Student: The target is a FidL-like membrane protein from Enterobacteriaceae: MKKTRHLILLTIGLVTLLGSGGWLWYSRYAESPLNCVGNVEWNIGSNRFAGTVSFRMYNQEGLSTITGKLYGRNTSDISRNIYFSYTQQRDARVLQAMQVVKTFADTADEADINNTLPGFYRQTGRSLSLVMEEYKGAWIFASSNVPSLYCRKR

The starting nanobody, numbered sequentially, is: QVQLQESGGGSVQAGGSLRLSCVASGSTFNIVVMDWYRQAPGKQRELVAGIAIGGSIVYGDFVKGRFTISRDNAKNTVYLQMDSLKPEDTAVYYCAALDVRDEDNPKEYWGHGTQVTVSS

In silico complex, binder last:
């Protein structure tokens, strides 16, 4: 009877320890989906872009959309979907454009785009490193490649 | 409206140091990011460093540990300590701030710039 009680207590202790360890592991690696949108105005040289940028990210895959108006020598429309993969590093995510899809609403001259949009929005294989900070109902994105973005959660 | 005033620019010999300051003033104080940009003649404006309200920092790749950004939230001031300056660091340095008082219409404000000249 004492041996049976000790075995039961040891078994309960082991299960609790393994369950706690598993929960800590899951909690450390569980990723919440990111879904946000921000309005932007980017001024680069004599060109200006005004529009909306969105990000959806989960499980190392994502979609960014960019829509708006490019003001340069002429006014034109930007409309692109960027399918990307990403890896998490400490305080940043490194996004890599896997496919850049221009919708037929995109009317911008490629020369003007190359002077205005970051490479991530123009060309497959280009990267974007986002330092990310959660602030109230939004994500603040900072990068060496794009202006900082206030991206409201959806 | 937010107004940004840079100071601390000037001329220095290669290997020297400068400290830039940018003070935000005006009626709005929901600034979530303050940045330093630079632009040399004939080049595109590039990010030097940025700091978010919670302390997250980004640097341009060319910085390579030579510059340090910091922020004093009580004074709405951002600093850029520039060490080991090189002639290629010669540019106009601009302060920028992202204000989100209206979260549907974030506004980016820019200073007038301060000249940094590094002689060999």
């Amino acid at each position: 009877m004492k041996k049976t009680r000790h075995l039961i207590l040891l078994t309960i202790g082991l299960v609790t320890l393994l369950g706690s360890g598993g929960w800590l592991w899951y909690s450390r690696y569980a990723e919440s989906p990111l879904n946000c949108v921000g309005n932007v105005e980017w001024n680069i040289g004599s060109n200006r872009f005004a529009g909306t940028v969105s990000f959806r990210m989960y499980n190392q895959e994502g979609l960014s959309t960019i829509t708006g108006k490019l003001y340069g020598r002429n006014t034109s429309d930007i409309s692109r979907n960027i399918y990307f993969s990403y890896t998490q590093q400490r305080d940043a995510r490194v996004l890599q454009a896997m496919q850049v899809v221009k919708t037929f609403a995109d009317t911008a001259d490629e020369a003007d785009i190359n002077n205005t949009l970051p490479g991530f929005y123009r060309q497959t294989g280009r990267s974007l490193s986002l330092v990310m900070e959660e602030y109230k109902g939004a994500w603040i994105f900072a990068s060496s490649n794009v202006p900082s973005l206030y991206c409201r959660k959806r | 409206q937010v107004q940004l005033q840079e100071s601390g620019g000037g001329s220095v010999q290669a290997g020297g140091s400068l400290r830039l300051s940018c003070v935000a003033s005006g009626s709005t104080f929901n600034i979530v990011v303050m940045d330093w940009y630079r632009q040399a003649p004939g080049k595109q404006r590039e990010l030097v460093a940025g700091i978010a309200i919670g302390g997250s920092i980004v640097y341009g790749d060319f910085v390579k540990g030579r510059f340090t950004i910091s922020r004093d939230n009580a004074k709405n001031t951002v600093y850029l300590q520039m060490d080991s300056l090189k002639p290629e660091d010669t540019a106009v340095y601009y302060c920028a701030a992202l204000d989100v008082r209206d979260e549907d219409n974030p506004k980016e404000y820019w200073g007038h710039g301060t000249q940094v000249t590094v002689s060999s």

Tutor: All structures and effects here come from computation, not from experiment.

Student: What does L98->F/E108->Y do in the binder's CDR3?

Tutor: It is predicted to strengthen binding greatly, and becomes the current lead. L98 touched target S148, whereas F98 also reaches L149 and Y150. E108 only grazed target E41, but Y108 lies against P147 and S148 and hydrogen-bonds to the serine's backbone and side chain. Both rings plausibly help cover this stretch.

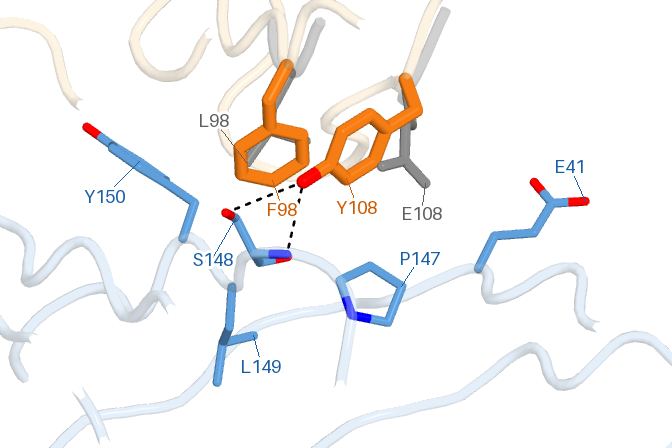
L98->F/E108->Y near target E41 and P147 to Y150, with old side chains gray, new ones orange and the target blue. The close-ups each come from a single predicted structure, whose polar contacts are dashed; a bond that most other predictions lack is treated as absent in the text.

Student: What about Y59->L/E103->I/Y108->D?

Tutor: Computed binding drops sharply. The variant has no reliable placement, so its contacts are unknown. Y59 was peripheral, but removing E103's salt bridge to target R152 and Y108's hold on S148 may matter.

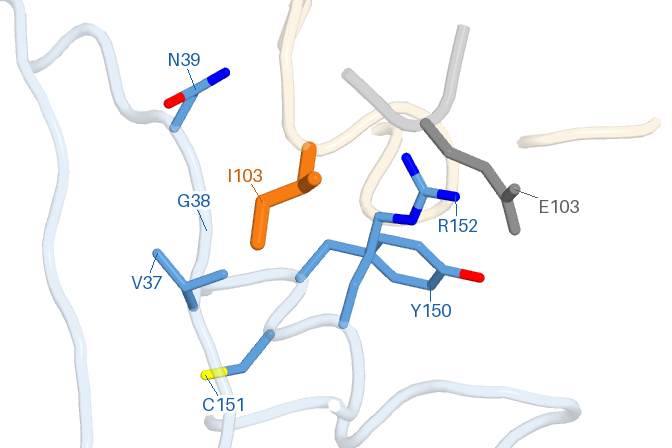
E103->I near target N39, Y150 and R152, with the variant overlaid on the earlier pose.

Student: And F29->D/A52->L/R101->E?

Tutor: This is predicted to be advantageous, and all three substitutions carry forward in the current lead. In CDR2, A52 scarcely reached target E133, while L52 nestles among V131, E133, I140 and A142. Filling that largely nonpolar patch is the likeliest explanation, since D29 only brushes target Y135 and position 101 has no lasting contact before or after.

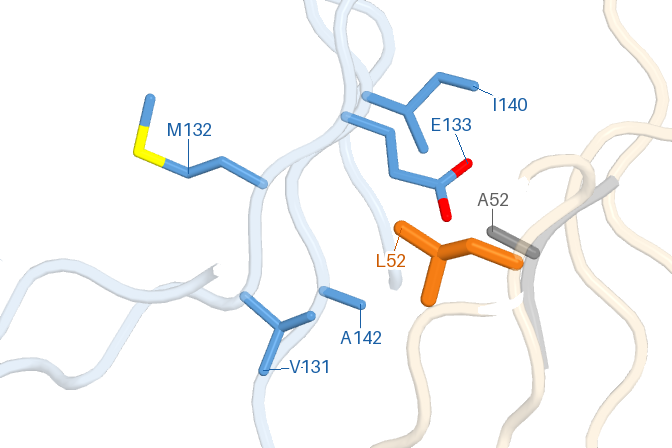
A52->L among target V131, E133, I140 and A142.

Student: How does G55->N/S56->N fare in CDR2?

Tutor: It is predicted to be tolerated, without displacing the current lead. Both positions keep their backbone hydrogen bonds to target E133. N56 trades serine's hydrogen bond to target D91 for one to the M132 backbone, apparently an even exchange.

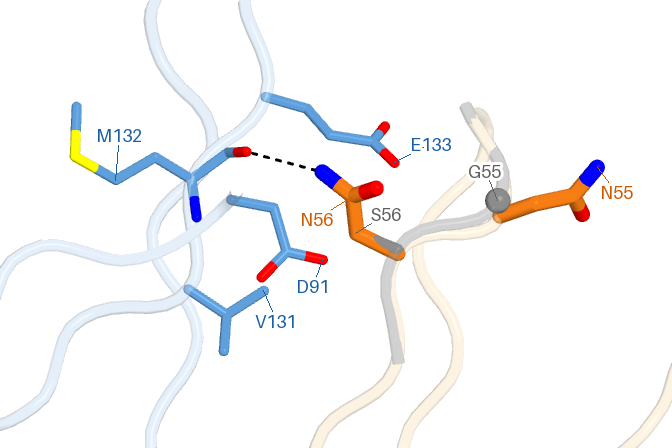
G55->N/S56->N beside target D91, M132 and E133.

Student: What happens with I57->R/F98->V?

Tutor: The variant is predicted to weaken binding. Position 57 stays marginal, but V98 hardly reaches target S148 and loses L149 and Y150. Valine seems too short to replace the ring.

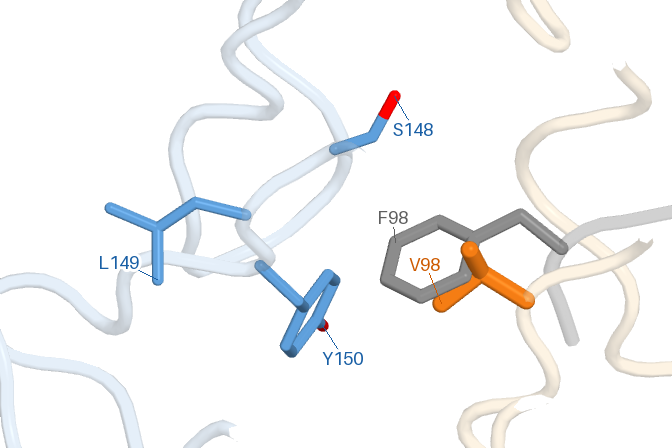
F98->V opposite target S148, L149 and Y150.

Student: And F98->Q/V100->M/E103->M, all in CDR3?

Tutor: The calculation strongly disfavors it. Q98 hydrogen-bonds to the target's S148 backbone but gives up L149 and Y150. Both methionines still touch target Y150, though M103 loses glutamate's hydrogen bond to it. The lost ring is again a suspect.

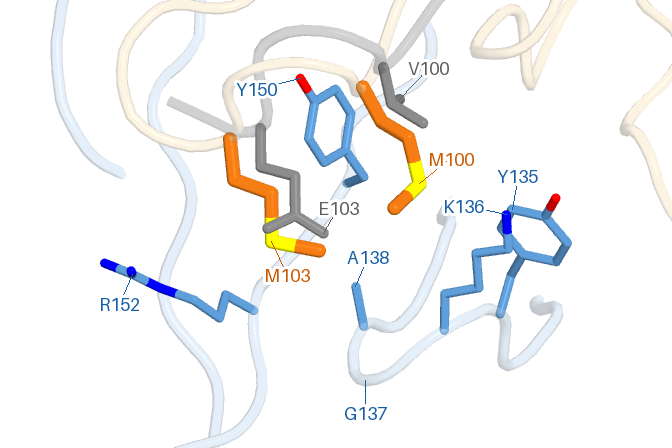
V100->M/E103->M near target Y135, Y150 and R152.

Student: What about S56->T/V58->I?

Tutor: Computed binding hardly moves, so the current lead stays. T56 keeps the hydrogen bonds to target E133 and touches V131, but no longer hydrogen-bonds to D91. I58 picks up target A142 as binder L52 loses it, so contacts seem merely redistributed.

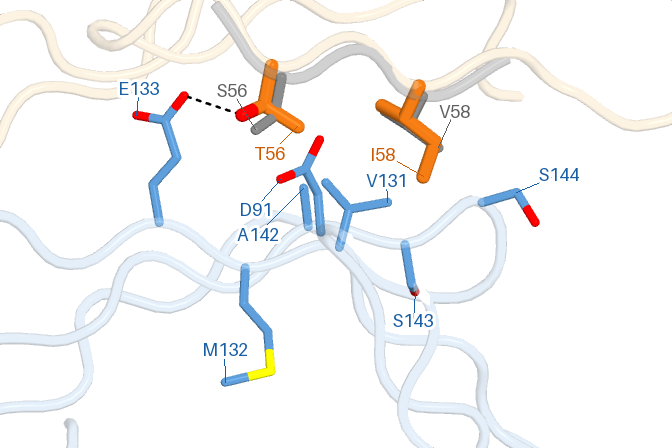
S56->T/V58->I near target D91, V131, E133 and A142.

Student: What does F98->P/D104->T do?

Tutor: It is predicted to destabilize the complex severely. P98 only skims target S148, and T104 loses both the backbone hydrogen bond to target N39 and the salt bridge to R152. Proline may also distort CDR3.

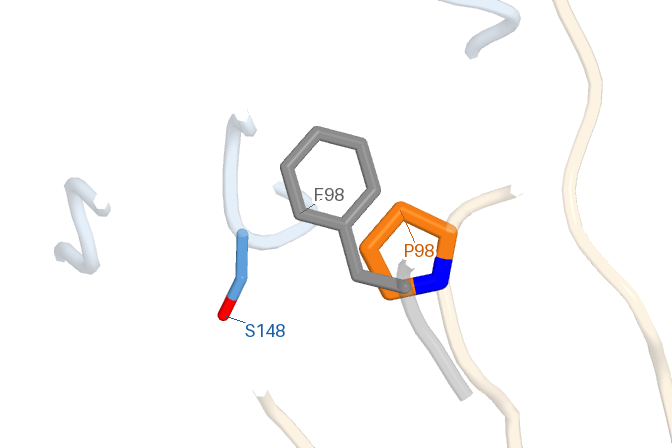
F98->P near target S148, with the old binder overlaid on the new pose.

Student: How about L52->K/I53->M/Y108->T?

Tutor: That is predicted to be very damaging. M53 still meets target Y135, but T108 lets go of P147 and S148. K52 hydrogen-bonds to the target's V131 backbone, yet loses A142 and brings a charge into a mostly nonpolar patch, which may be costly.

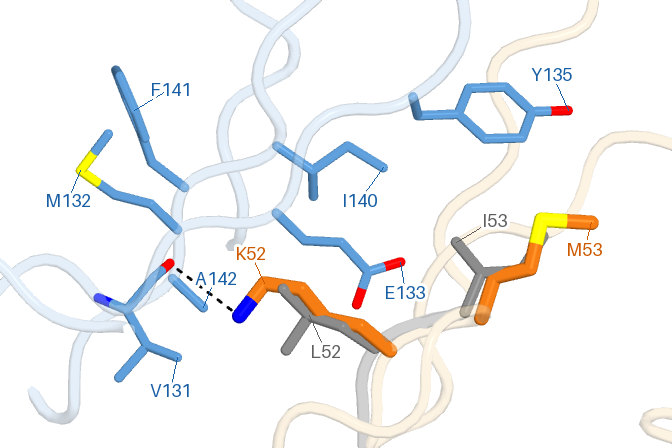
L52->K/I53->M near target V131, E133, Y135 and I140.

Student: And L52->S/Y108->W?

Tutor: Computed binding goes down. S52 replaces leucine's packing with hydrogen bonding to target E133, while binder G55 and S56 lose their backbone bonds to that residue. W108 covers target P147 and S148 without tyrosine's hydrogen bonds. Either substitution could be responsible.

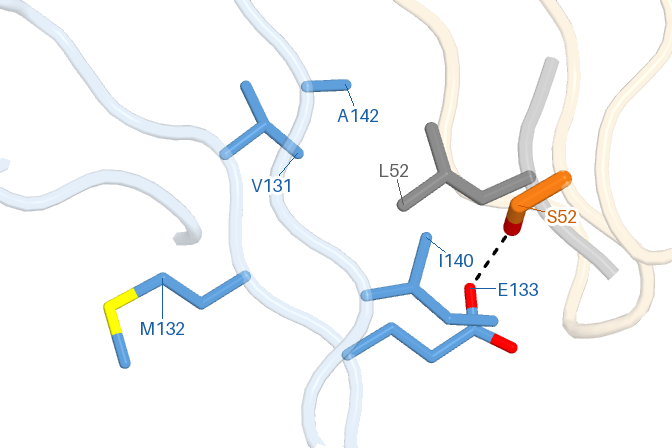
L52->S facing target V131, E133, I140 and A142.

Student: What comes of L52->Y/I53->L/G54->I?

Tutor: It is predicted to weaken binding substantially. Y52 hydrogen-bonds to target S148 but loses V131. L53 keeps target Y135, and both it and I54 bond to E133 through their backbones, while binder G55 stops doing so. The added bulk may shift CDR2.

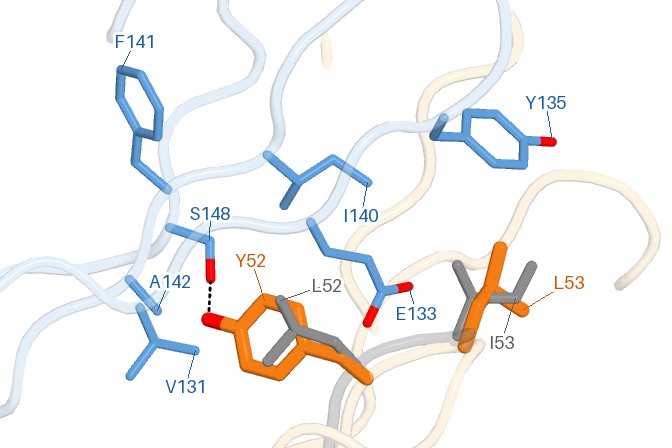
L52->Y/I53->L near target V131, E133, Y135 and S148.

Student: And V32->L/L52->Y/Y108->W?

Tutor: This is heavily disfavored by the calculation. L32 in CDR1 adds target Y150 to its contacts with Y135 and I140, but Y52 loses V131 and W108 lacks the hydrogen bonds to S148. Binder L47, V58 and P106 lose contacts too, suggesting that the larger residues unsettle the fit.

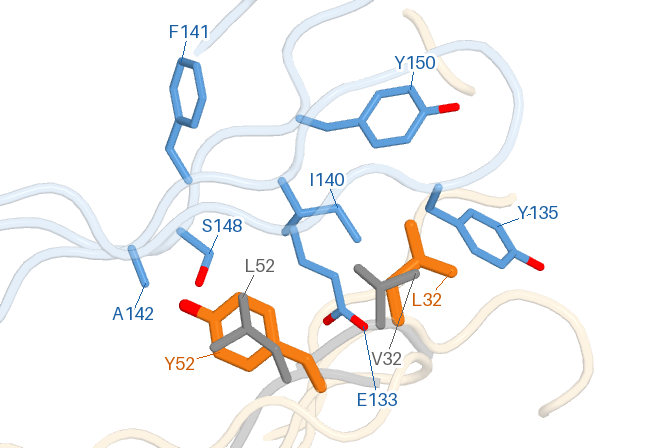
V32->L/L52->Y near target Y135, I140, A142 and Y150.

Student: What about V58->H/F98->W/D104->S?

Tutor: Computed binding falls steeply. H58 exchanges target V131 and S143 for A142, and S104 keeps the backbone bond to N39 but loses the R152 salt bridge. W98 touches only target S148, so a bigger ring apparently fits less well than phenylalanine.

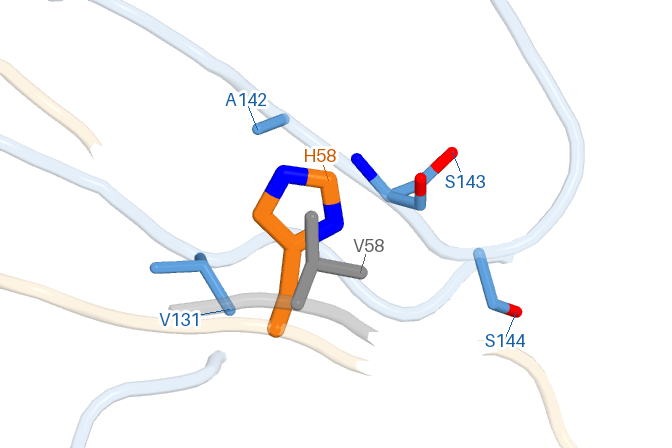
V58->H near target V131, A142 and S143.

Student: How does D35->G/S56->T/E103->S do?

Tutor: It is predicted to be tolerated, leaving the current lead in place. D35 had little contact to lose, and T56 behaves as before. S103 still touches target Y150, without the hydrogen bond or the R152 contact, so glutamate seems dispensable here.

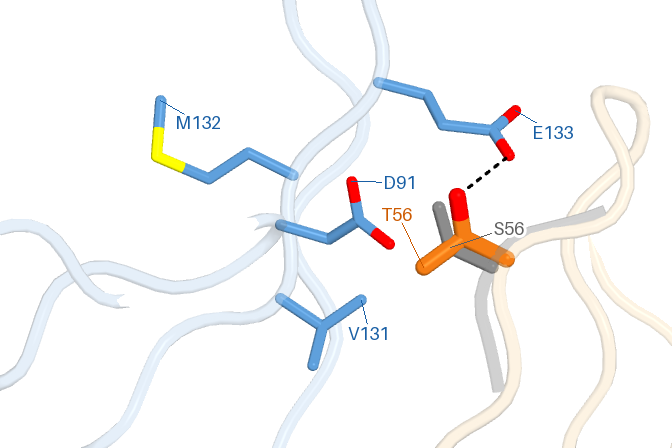
S56->T beside target D91, V131 and E133.

Student: And L52->V/D104->E?

Tutor: Predicted binding is about level, and neither substitution is kept. V52 retains target E133 and I140, while binder V58 takes over A142. E104 preserves the backbone bond to target N39 and the R152 salt bridge. Both residues keep their chemical character, which probably explains it.

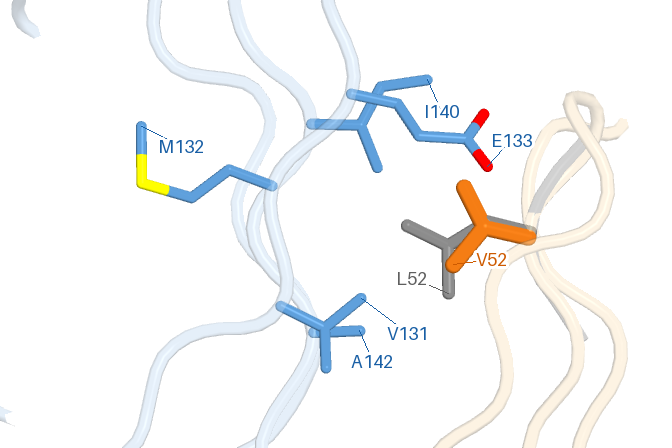
L52->V near target V131, E133, I140 and A142.

Student: What of L52->S/V58->T/Y108->W?

Tutor: It is predicted to destabilize the complex markedly. S52 and W108 repeat their earlier losses, and T58 keeps target S143 but loses V131. Only V58->T separates this from the milder L52->S/Y108->W, suggesting that a nonpolar residue at 58 helps, at least once L52 is gone.

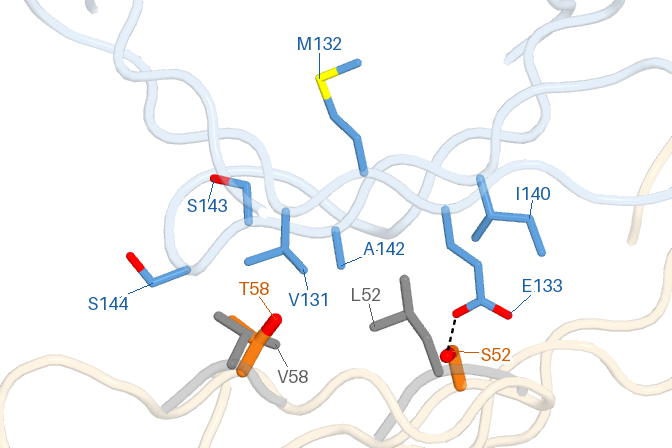
L52->S/V58->T near target V131, E133, A142 and S143.

Student: What does V32->A/D104->Y do?

Tutor: The calculation is roughly indifferent, so the current lead stands. A32 still touches target Y135 and I140. Y104 keeps the backbone bond to N39 and rests against R152 without a salt bridge. New hydrogen bonds from binder D29 and N30 to target Y135 and K136 may compensate.

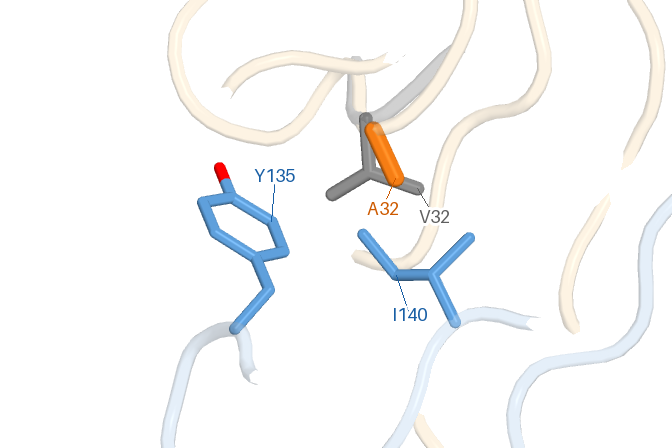
V32->A beside target Y135 and I140.

Student: Which design comes out best?

Tutor: The one carrying F29->D/A52->L/L98->F/R101->E/E108->Y, predicted to bind far more strongly than the start: QVQLQESGGGSVQAGGSLRLSCVASGSTDNIVVMDWYRQAPGKQRELVAGILIGGSIVYGDFVKGRFTISRDNAKNTVYLQMDSLKPEDTAVYYCAAFDVEDEDNPKYYWGHGTQVTVSS

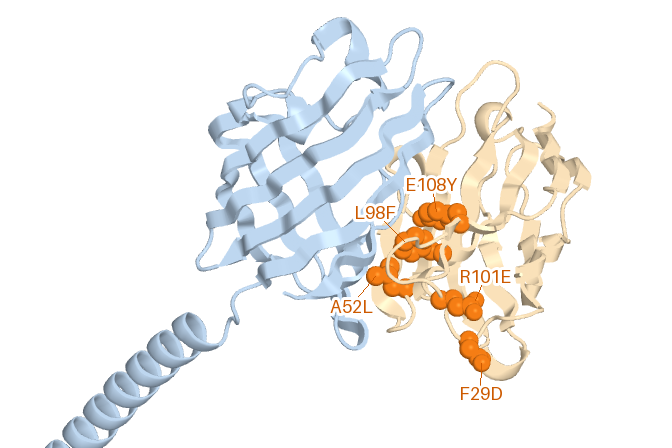
The final complex, target pale blue and binder pale orange, with side chains that differ from the start as orange spheres.

Student: So what does this target want from a binder?

Tutor: The predictions favor covering target P147 to Y150 with phenylalanine at binder position 98 and tyrosine at 108, which offers both a ring and hydrogen bonding to S148. They also favor medium-sized aliphatic residues at binder 52 and 58, around target V131, I140 and A142, and a CDR2 backbone at 54 to 56 that hydrogen-bonds to target E133.

Binder 56 accepts small polar residues, and 103 and 104 allow some variation, although the variants that do so successfully all keep 104's backbone bond to target N39. Avoid replacing F98 or Y108, even with tryptophan, or putting polar, charged or aromatic residues at 52. Every such variant lowers computed binding, though each also carries other substitutions, so the individual roles remain inferences.